The target is PTS sugar transporter subunit IIB, from Bacillota.

Target sequence: MKRITLMCAGGMSSSLLETKVRAAIEKMGVECTVKAVGYSVMDRYFDKTDVFLLAPQVRYQLKRLEEVCNEKGIPIAAMNPIDYGRMNGEAILKQALSILNINENII

Starting minibinder: HSERERERLRELEEMIRDHMDFFDILFPVIIRSIRKAKSGEISEDEVMEEVRLLEIFYEEFLEELENFAEEN

A model of the two together, with the target as the first chain:
Amino acid sequence: MKRITLMCAGGMSSSLLETKVRAAIEKMGVECTVKAVGYSVMDRYFDKTDVFLLAPQVRYQLKRLEEVCNEKGIPIAAMNPIDYGRMNGEAILKQALSILNINENII
Amino acid sequence: HSERERERLRELEEMIRDHMDFFDILFPVIIRSIRKAKSGEISEDEVMEEVRLLEIFYEEFLEELENFAEEN
């Protein structure tokens, strides 16, 4: 069961995006979970996350968060801005799965 | 000015730039959707959904600006 954590700029986008990605998980039948969180509580999710995706508007946080994520072995990236801007849950899920597959095949 | 103040201003600049870059990508997409709706390729409802999302993204940008101002 792979755990996807999303970081959005605000609560409305978080709730909507989480719903869209969860629906895509069910449609595609993948063994994943998704949770959208704000920056202020992200520390609580390092032990609960297999991949982090950041919204484009909070990309400036990526450099600092990468340092912690790299130390813990957790991949992190910014979401595709067009897919995020349309709340395309399936495309965002596919981005997360691609990152997870790359990490699983590098050994 | 202190090193902390310079770091805060750099963060503010980066935050504004991220929102600006996102809107620069999103606006042409929405304009294309409007053109497709005028030609009948997609519905007006699909365009209004994109406009509703744009409103959310603007509200979130304003909220982040408020957060930076409040941290003083």
């Amino acid at each position: 069961m792979k755990r996807i954590t999303l970081m959005c700029a605000g609560g409305m986008s978080s709730s909507l995006l989480e719903t869209k990605v969860r629906a895509a998980i069910e449609k595609m039948g993948v063994e994943c979970t998704v949770k959208a969180v704000g920056y202020s509580v992200m520390d609580r999710y390092f032990d609960k996350t297999d991949v982090f995706l950041l919204a484009p508007q909070v990309r400036y946080q990526l450099k600092r968060l990468e340092e912690v994520c790299n130390e813990k072995g957790i991949p992190i990236a910014a979401m595709n801005p067009i897919d995020y801007g349309r709340m395309n849950g399936e495309a965002i899920l596919k981005q997360a799965l691609s990152i997870l597959n790359i990490n699983e095949n590098i050994i | 000015h202190s090193e902390r103040e310079r770091e805060r201003l750099r963060e503010l600049e980066e935050m504004i730039r991220d929102h600006m870059d996102f809107f620069d990508i999103l606006f042409p997409v929405i304009i294309r959707s409007i053109r497709k709706a005028k030609s009948g390729e997609i519905s007006e409802d699909e365009v209004m959904e994109e406009v509703r999302l744009l409103e959310i993204f603007y509200e979130e940008f304003l909220e982040e600006l408020e957060n930076f101002a409040e941290e003083n």

All structures and binding effects here are model predictions, and experiments might show something different.

## Round 1: positions 18 and 50

The binder's first replacements were aspartate 18 to phenylalanine and glutamate 50 to tyrosine. Asp18, in helix 1, hydrogen-bonded to the backbone of the target's Arg59 and Tyr60, while Glu50, in helix 2, formed a salt bridge with the target's Arg86.

The variant was predicted to bind less strongly than the running best, still the starting design. Both rings touched the same neighbours, but packing probably could not repay the lost hydrogen bonds and salt bridge.

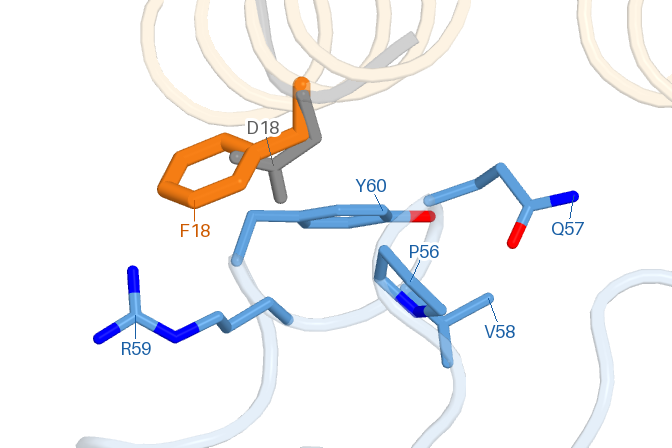
Aspartate 18 to phenylalanine near the target's Gln57, Arg59 and Tyr60, with the old side chain gray, the new one orange and target residues blue. Dashes in these pictures mark polar contacts in a single prediction; the text follows the consensus of the predictions, so the two can differ.

## Round 2: positions 22 and 57

Next came phenylalanine 22 to methionine and phenylalanine 57 to tyrosine. The binder's Phe22 lay against the target's Pro56, Gln57, Pro81, Tyr84 and Gly85, and its Phe57 against Tyr84, Gly85 and Met87.

Against the running best, the pair likely lost on binding. Tyr57 added hydrogen bonds to the target's backbone, but Met22 missed Pro81 and Gly85, suggesting that a broad ring filled that spot better.

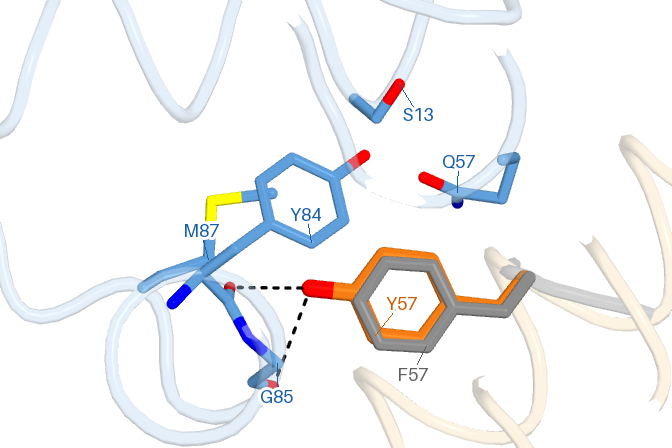
Phenylalanine 57 to tyrosine beside the target's Tyr84, Gly85 and Met87.

## Round 3: positions 11, 22, 49 and 53

This round combined glutamate 11 to arginine, phenylalanine 22 to tyrosine, glutamate 49 to serine and leucine 53 to glutamate. On the target, Glu11 touched Tyr60, Phe22 sat between Pro56 and Pro81, Glu49 grazed Lys20, and Leu53 rested on Arg86 and Met87.

Benchmarked against the running best, the variant ranked far lower for predicted binding. It could not be placed reliably on the target, so contacts offered no explanation. Putting polar groups at two greasy positions, 22 and 53, was one possible cause.

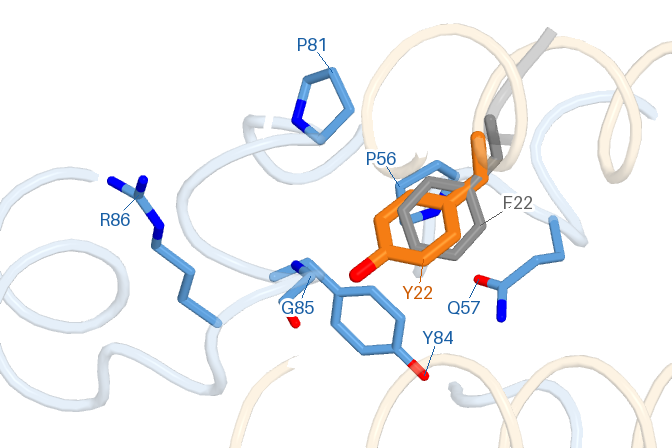
Phenylalanine 22 to tyrosine, laid onto the earlier design's pose, near the target's Pro56, Pro81 and Tyr84.

## Round 4: positions 19 and 68

The replacements were histidine 19 to arginine and phenylalanine 68 to tryptophan. His19 touched the target's Gln57, and Phe68 had no lasting contact.

In this model, they appeared to leave the binder much worse at binding. Arg19 still touched Gln57 and Trp68 stayed clear, but the binder's Asp18 lost its hold on Gln57 and the Arg59 backbone. The long arginine may have crowded its neighbour.

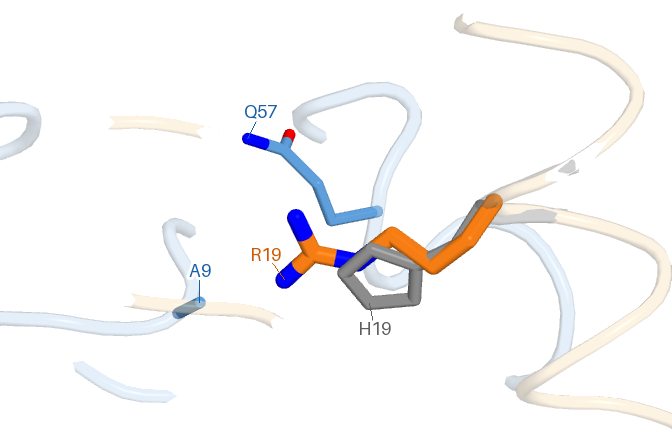
Histidine 19 to arginine near the target's Ala9 and Gln57.

## Round 5: positions 56 and 64

Helix 2 received isoleucine 56 to methionine and glutamate 64 to methionine. Ile56 touched the target's Met12, and Glu64 only brushed its Ala9.

This variant was predicted to bind more strongly and became the running best. Met56 reached the target's Met12, Ser13 and Leu16, and the binder's Glu60 gained a hydrogen bond to the Met12 backbone. Met64 still only brushed Ala9, so the longer reach at 56 seemed the likelier help, though neither was tested alone.

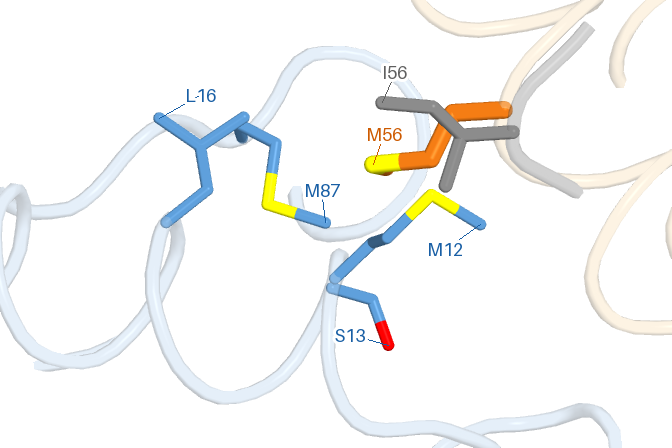
Isoleucine 56 to methionine beside the target's Met12, Ser13 and Leu16.

## Round 6: positions 19 and 57

Histidine 19 to asparagine came with phenylalanine 57 to histidine. His19 leaned on the target's Gln57, and Phe57 on its Tyr84, Gly85 and Met87, neither making hydrogen bonds.

Against the running best, the pair likely won on binding, and both were carried forward. Asn19 hydrogen-bonded to the target's Gln57. The binder's His57 bonded to that glutamine through its own backbone, and also to the target's Gly85 backbone. Nearby, Glu60 gained a bond to the target's Gly10. Compact polar side chains seemed to suit these exposed amide groups.

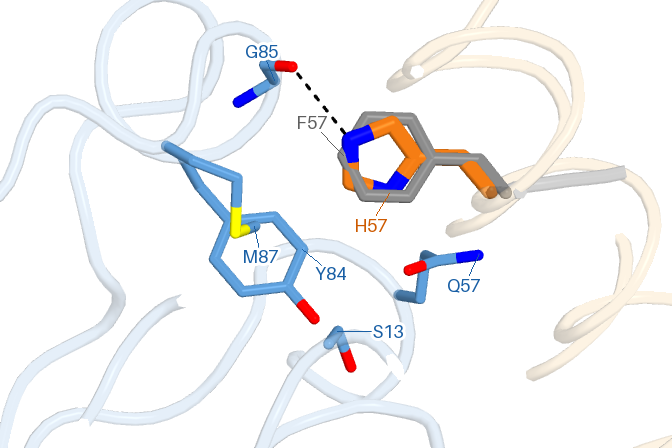
Phenylalanine 57 to histidine among the target's Gln57, Tyr84 and Gly85.

## Round 7: positions 14, 19, 57 and 64

This round tried glutamate 14 to alanine, asparagine 19 to serine, histidine 57 to tyrosine and methionine 64 to leucine. Glu14 touched the target's Tyr60, Asn19 and His57 bonded to its Gln57, and Met64 now lay on its Tyr39 and Gln57.

The variant ranked below the running best for predicted binding. Ala14 kept its contact and Tyr57 bonded to the target's backbone, but Ser19, Tyr57 and Leu64 all largely let go of the target's Gln57, a plausible reason for the drop.

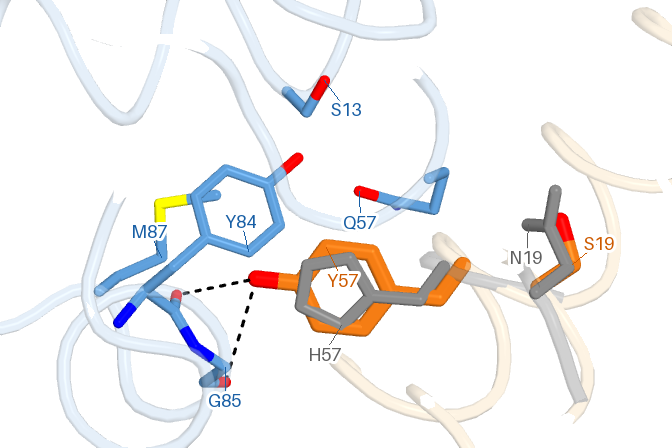
Histidine 57 to tyrosine and asparagine 19 to serine near the target's Gln57, Tyr84 and Gly85.

## Round 8: positions 14, 25, 50 and 60

The replacements were glutamate 14 to arginine, isoleucine 25 to leucine, glutamate 50 to arginine and glutamate 60 to glutamine. On the target, Glu14 touched Tyr60, Ile25 touched Pro81 and Ile82, Glu50 paired with Arg86, and Glu60 hydrogen-bonded to Gly10, Met12 and Ser13.

The modelled binder appeared far worse at binding. Arg14 stayed on Tyr60, but Leu25 lost Ile82, Arg50 set a positive charge beside Arg86, and Gln60 kept only the bond to Gly10. Both lost acids probably mattered, since backbone NH groups at the start of a helix welcome a carboxylate.

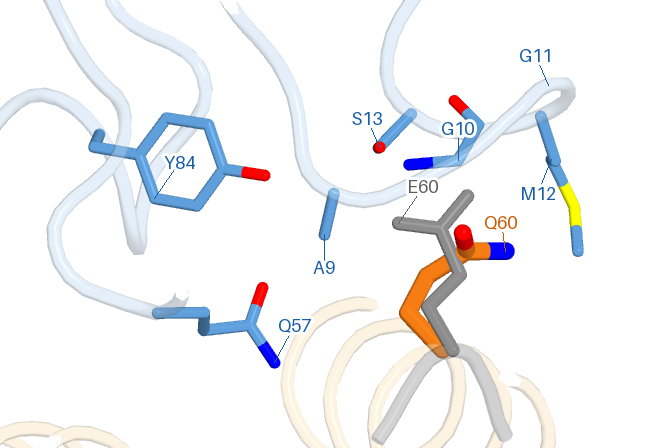
Glutamate 60 to glutamine beside the target's Gly10, Met12 and Ser13.

## Round 9: positions 50 and 57

Glutamate 50 to glutamine was paired with histidine 57 to threonine. Glu50 held the target's Arg86, while His57 engaged its Gln57, Tyr84 and Gly85.

The variant was predicted to bind much less strongly than the running best. Both new residues barely reached the target, presumably because glutamine lacked the charge and threonine the length. New salt bridges to the target's Arg59 and Lys20 apparently did not compensate.

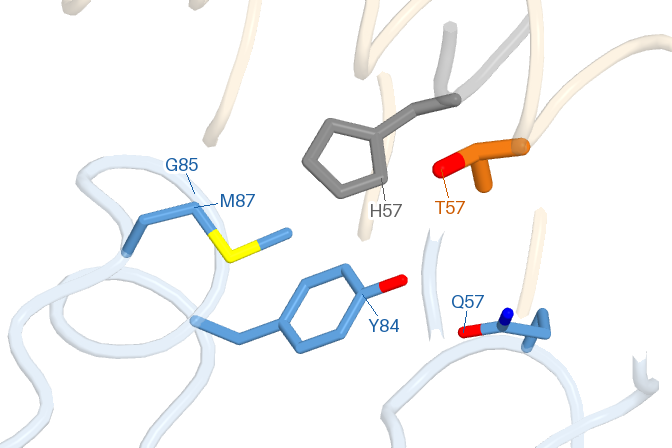
Histidine 57 to threonine near the target's Gln57, Tyr84 and Gly85.

## Round 10: positions 57 and 67

Here the replacements were histidine 57 to arginine and asparagine 67 to leucine. His57 sat against the target's Tyr84 and Gly85, and Asn67 made no regular contact.

Against the running best, they likely lost heavily on binding. Arg57 bonded to the target's Ser13 and Tyr84, and Leu67 found its Tyr39. However, the binder's Glu50 lost its salt bridge and Glu60 its bond to the target's Gly10, so arginine's bulk may have unsettled the helix.

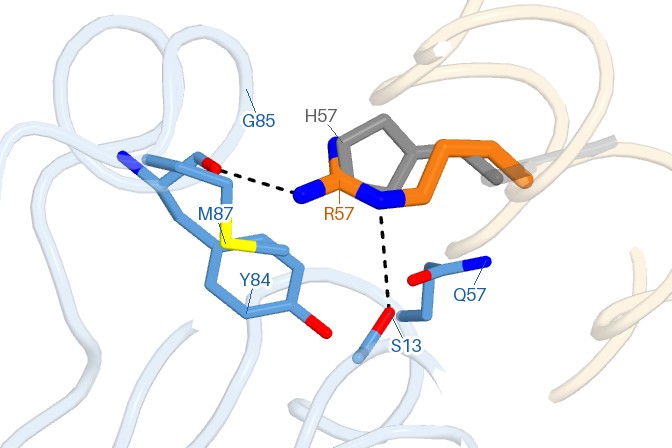
Histidine 57 to arginine near the target's Ser13 and Tyr84.

## Round 11: positions 19 and 60

Asparagine 19 to phenylalanine came with glutamate 60 to lysine. Asn19 bonded to the target's Gln57, and Glu60 to its Gly10, Met12 and Ser13.

This variant ranked far below the running best for predicted binding. No dependable pose emerged, leaving only chemistry to go on: phenylalanine could not replace asparagine's hydrogen bond, and lysine offered donors to a site that seemed to want an acceptor.

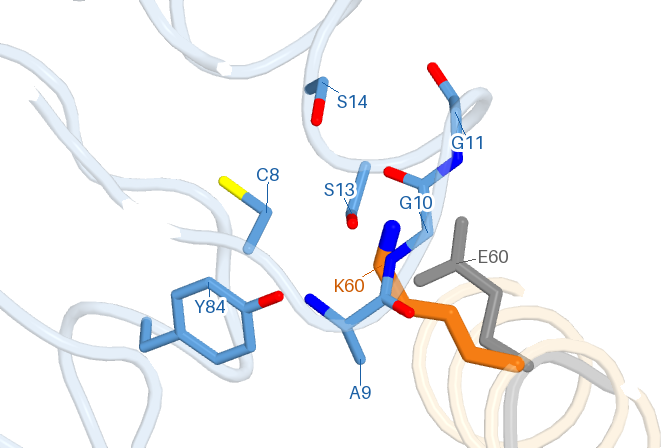
Glutamate 60 to lysine, laid onto the earlier design's pose, near the target's Gly10, Gly11 and Ser13.

## Round 12: positions 50 and 64

The next pair was glutamate 50 to aspartate and methionine 64 to leucine. Glu50 paired with the target's Arg86, and Met64 covered its Tyr39 and Gln57.

In this model, the binder appeared about equally good at binding, and the running best stayed unchanged. Asp50 kept the salt bridge, and Leu64 touched the target's Gln57 and Val58. Preserving each side chain's character was apparently enough.

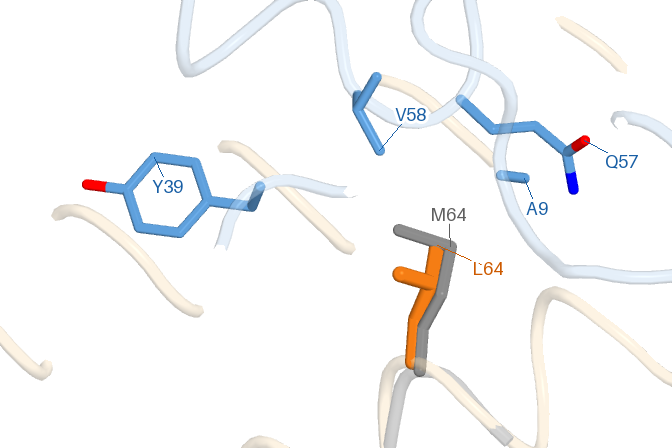
Methionine 64 to leucine near the target's Tyr39, Gln57 and Val58.

## Round 13: positions 14, 18, 50 and 54

This round combined glutamate 14 to glycine, aspartate 18 to serine, glutamate 50 to aspartate and leucine 54 to alanine. On the target, Glu14 touched Tyr60, Asp18 bonded to the Arg59 and Tyr60 backbone, and Glu50 paired with Arg86. Leu54 made no lasting contact.

The variant was predicted to bind more strongly and became the running best. Gly14 only grazed Tyr60 and Ala54 stayed clear, while Ser18 kept the Tyr60 bond and Asp50 the salt bridge. The binder's Ser33 and His57 gained bonds to the target's Arg86 and Tyr84, respectively. Smaller side chains may have allowed a snugger fit, though none could be credited alone.

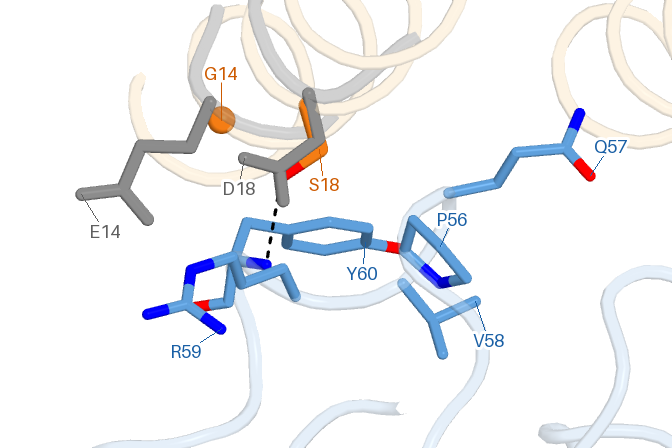
Aspartate 18 to serine and glutamate 14 to glycine near the target's Gln57, Arg59 and Tyr60.

## Round 14: positions 3, 19, 53 and 57

The replacements were glutamate 3 to serine, asparagine 19 to histidine, leucine 53 to isoleucine and histidine 57 to aspartate. Glu3 had no regular contact. On the target, Asn19 bonded to Gln57, Leu53 touched Arg86 and Met87, and His57 bonded to Gln57, Tyr84 and Gly85.

Against the running best, the set likely lost by a wide margin on binding. Ser3 stayed clear, Ile53 lost Arg86, and neither His19 nor Asp57 kept the hydrogen bonds. Aspartate was probably a poor partner for backbone carbonyls, which need a donor.

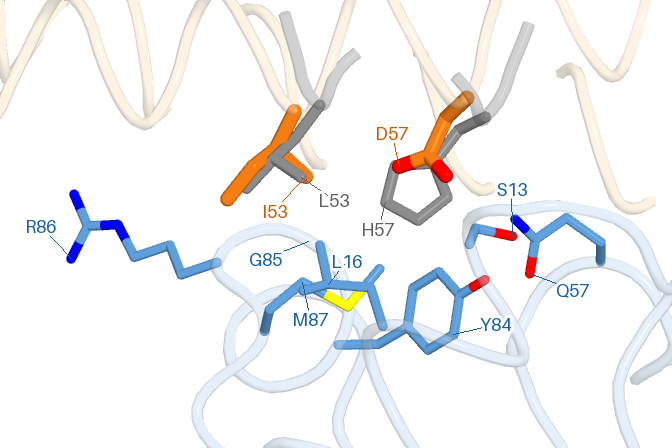
Histidine 57 to aspartate and leucine 53 to isoleucine near the target's Tyr84, Arg86 and Met87.

## Round 15: positions 11 and 19

Glutamate 11 to isoleucine came with asparagine 19 to methionine. Glu11 skimmed the target's Tyr60, and Asn19 bonded to both the side chain and backbone of its Gln57.

The variant ranked far below the running best for predicted binding. Ile11 settled on Tyr60, but Met19 could only lean on Gln57, and the binder's Phe22 and His57 also lost contacts with that glutamine. Asparagine had perhaps been organizing this patch.

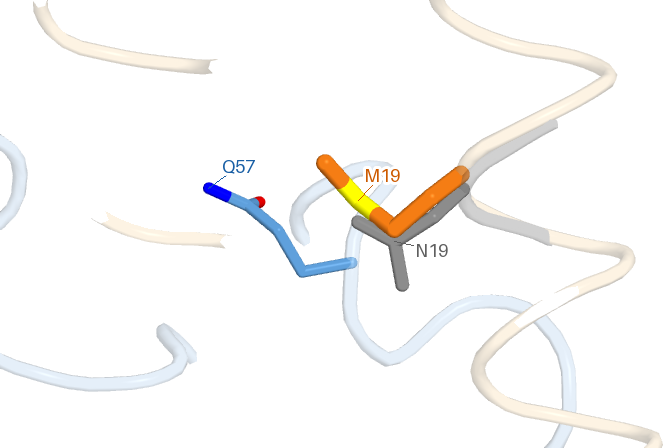
Asparagine 19 to methionine beside the target's Gln57.

## Round 16: positions 19 and 57

Asparagine 19 to histidine and histidine 57 to phenylalanine restored two starting residues. Asn19 and His57 both bonded to the target's Gln57, and His57 also to its Tyr84 and Gly85.

In this model, the pair appeared to leave the binder worse at binding. Both rings touched the target without those hydrogen bonds, mirroring round 6 and suggesting that packing alone was worth less here.

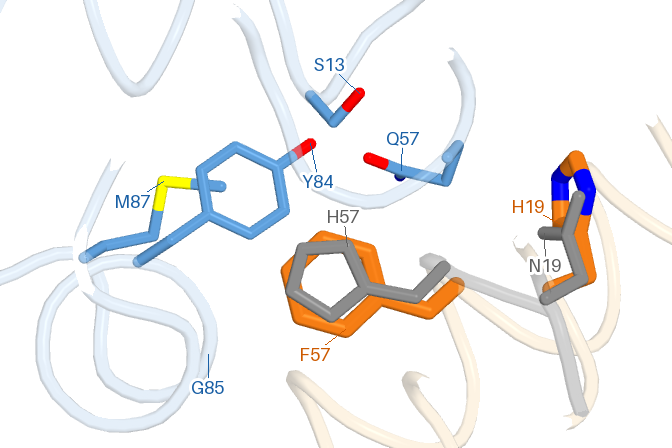
Histidine 57 to phenylalanine and asparagine 19 to histidine near the target's Gln57, Tyr84 and Gly85.

## Round 17: positions 14, 55, 57 and 64

This round tried glycine 14 to glutamate, glutamate 55 to methionine, histidine 57 to phenylalanine and methionine 64 to glutamine. On the target, Gly14 grazed Tyr60, His57 bonded to Gln57, Tyr84 and Gly85, and Met64 covered Tyr39 and Gln57. Glu55 had no lasting contact.

The variant was predicted to bind far less strongly than the running best. Glu14 touched Tyr60 and Met55 stayed clear, but Phe57 made no hydrogen bonds and Gln64 shifted to the target's Ala9. The binder's Asn19 also lost its bonds to the target's Gln57, so that network had probably come apart.

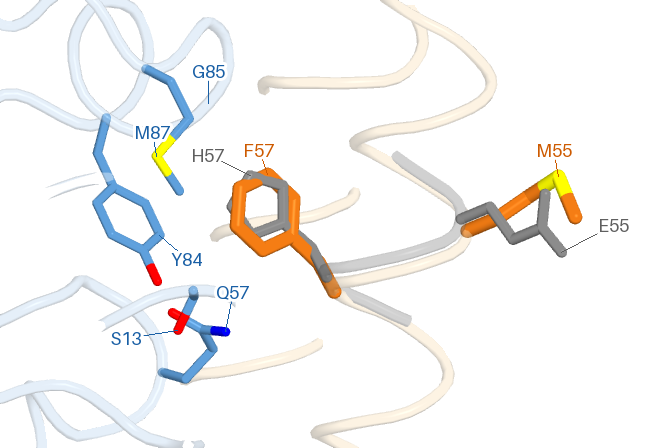
Histidine 57 to phenylalanine and glutamate 55 to methionine, with the target's Gln57, Tyr84 and Gly85.

## The overall best

The design from round 13, carrying the replacements from rounds 5 and 6, finished best. It ranked far above the start for predicted binding, with a confidently modelled interface.

Final sequence: HSERERERLRELEGMIRSNMDFFDILFPVIIRSIRKAKSGEISEDEVMEDVRLAEMHYEEFLEMLENFAEEN

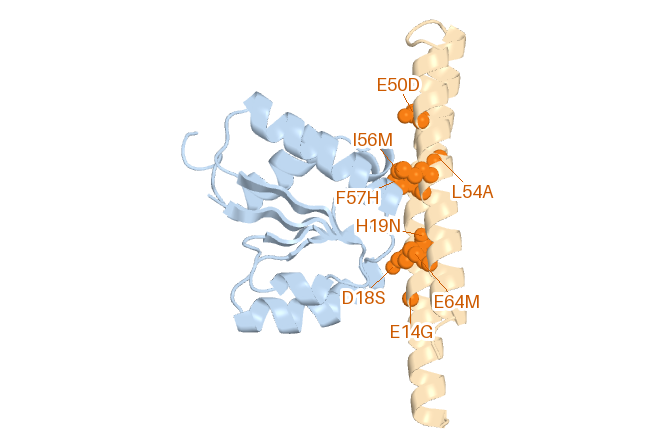
The whole final complex, with the target pale blue, the binder pale orange and side chains that differ from the start as orange spheres.

The predictions favored three polar anchors on the binder: Glu60 at the target's Gly10 to Ser13, an acid at 50 facing its Arg86, and the compact pair Asn19 and His57 bonding to its Gln57, with His57 also reaching the Tyr84 and Gly85 backbone. A small hydrogen-bonding residue suited 18. Around these, they favored nonpolar packing from Phe22, Ile25, Leu53, Met56, and methionine or leucine at 64.

They argued against neutralizing or reversing the acids at 50 and 60, placing bulky residues at 18 or 19, and replacing Phe22 or His57. Because replacements always came in groups, each of these preferences remains an inference.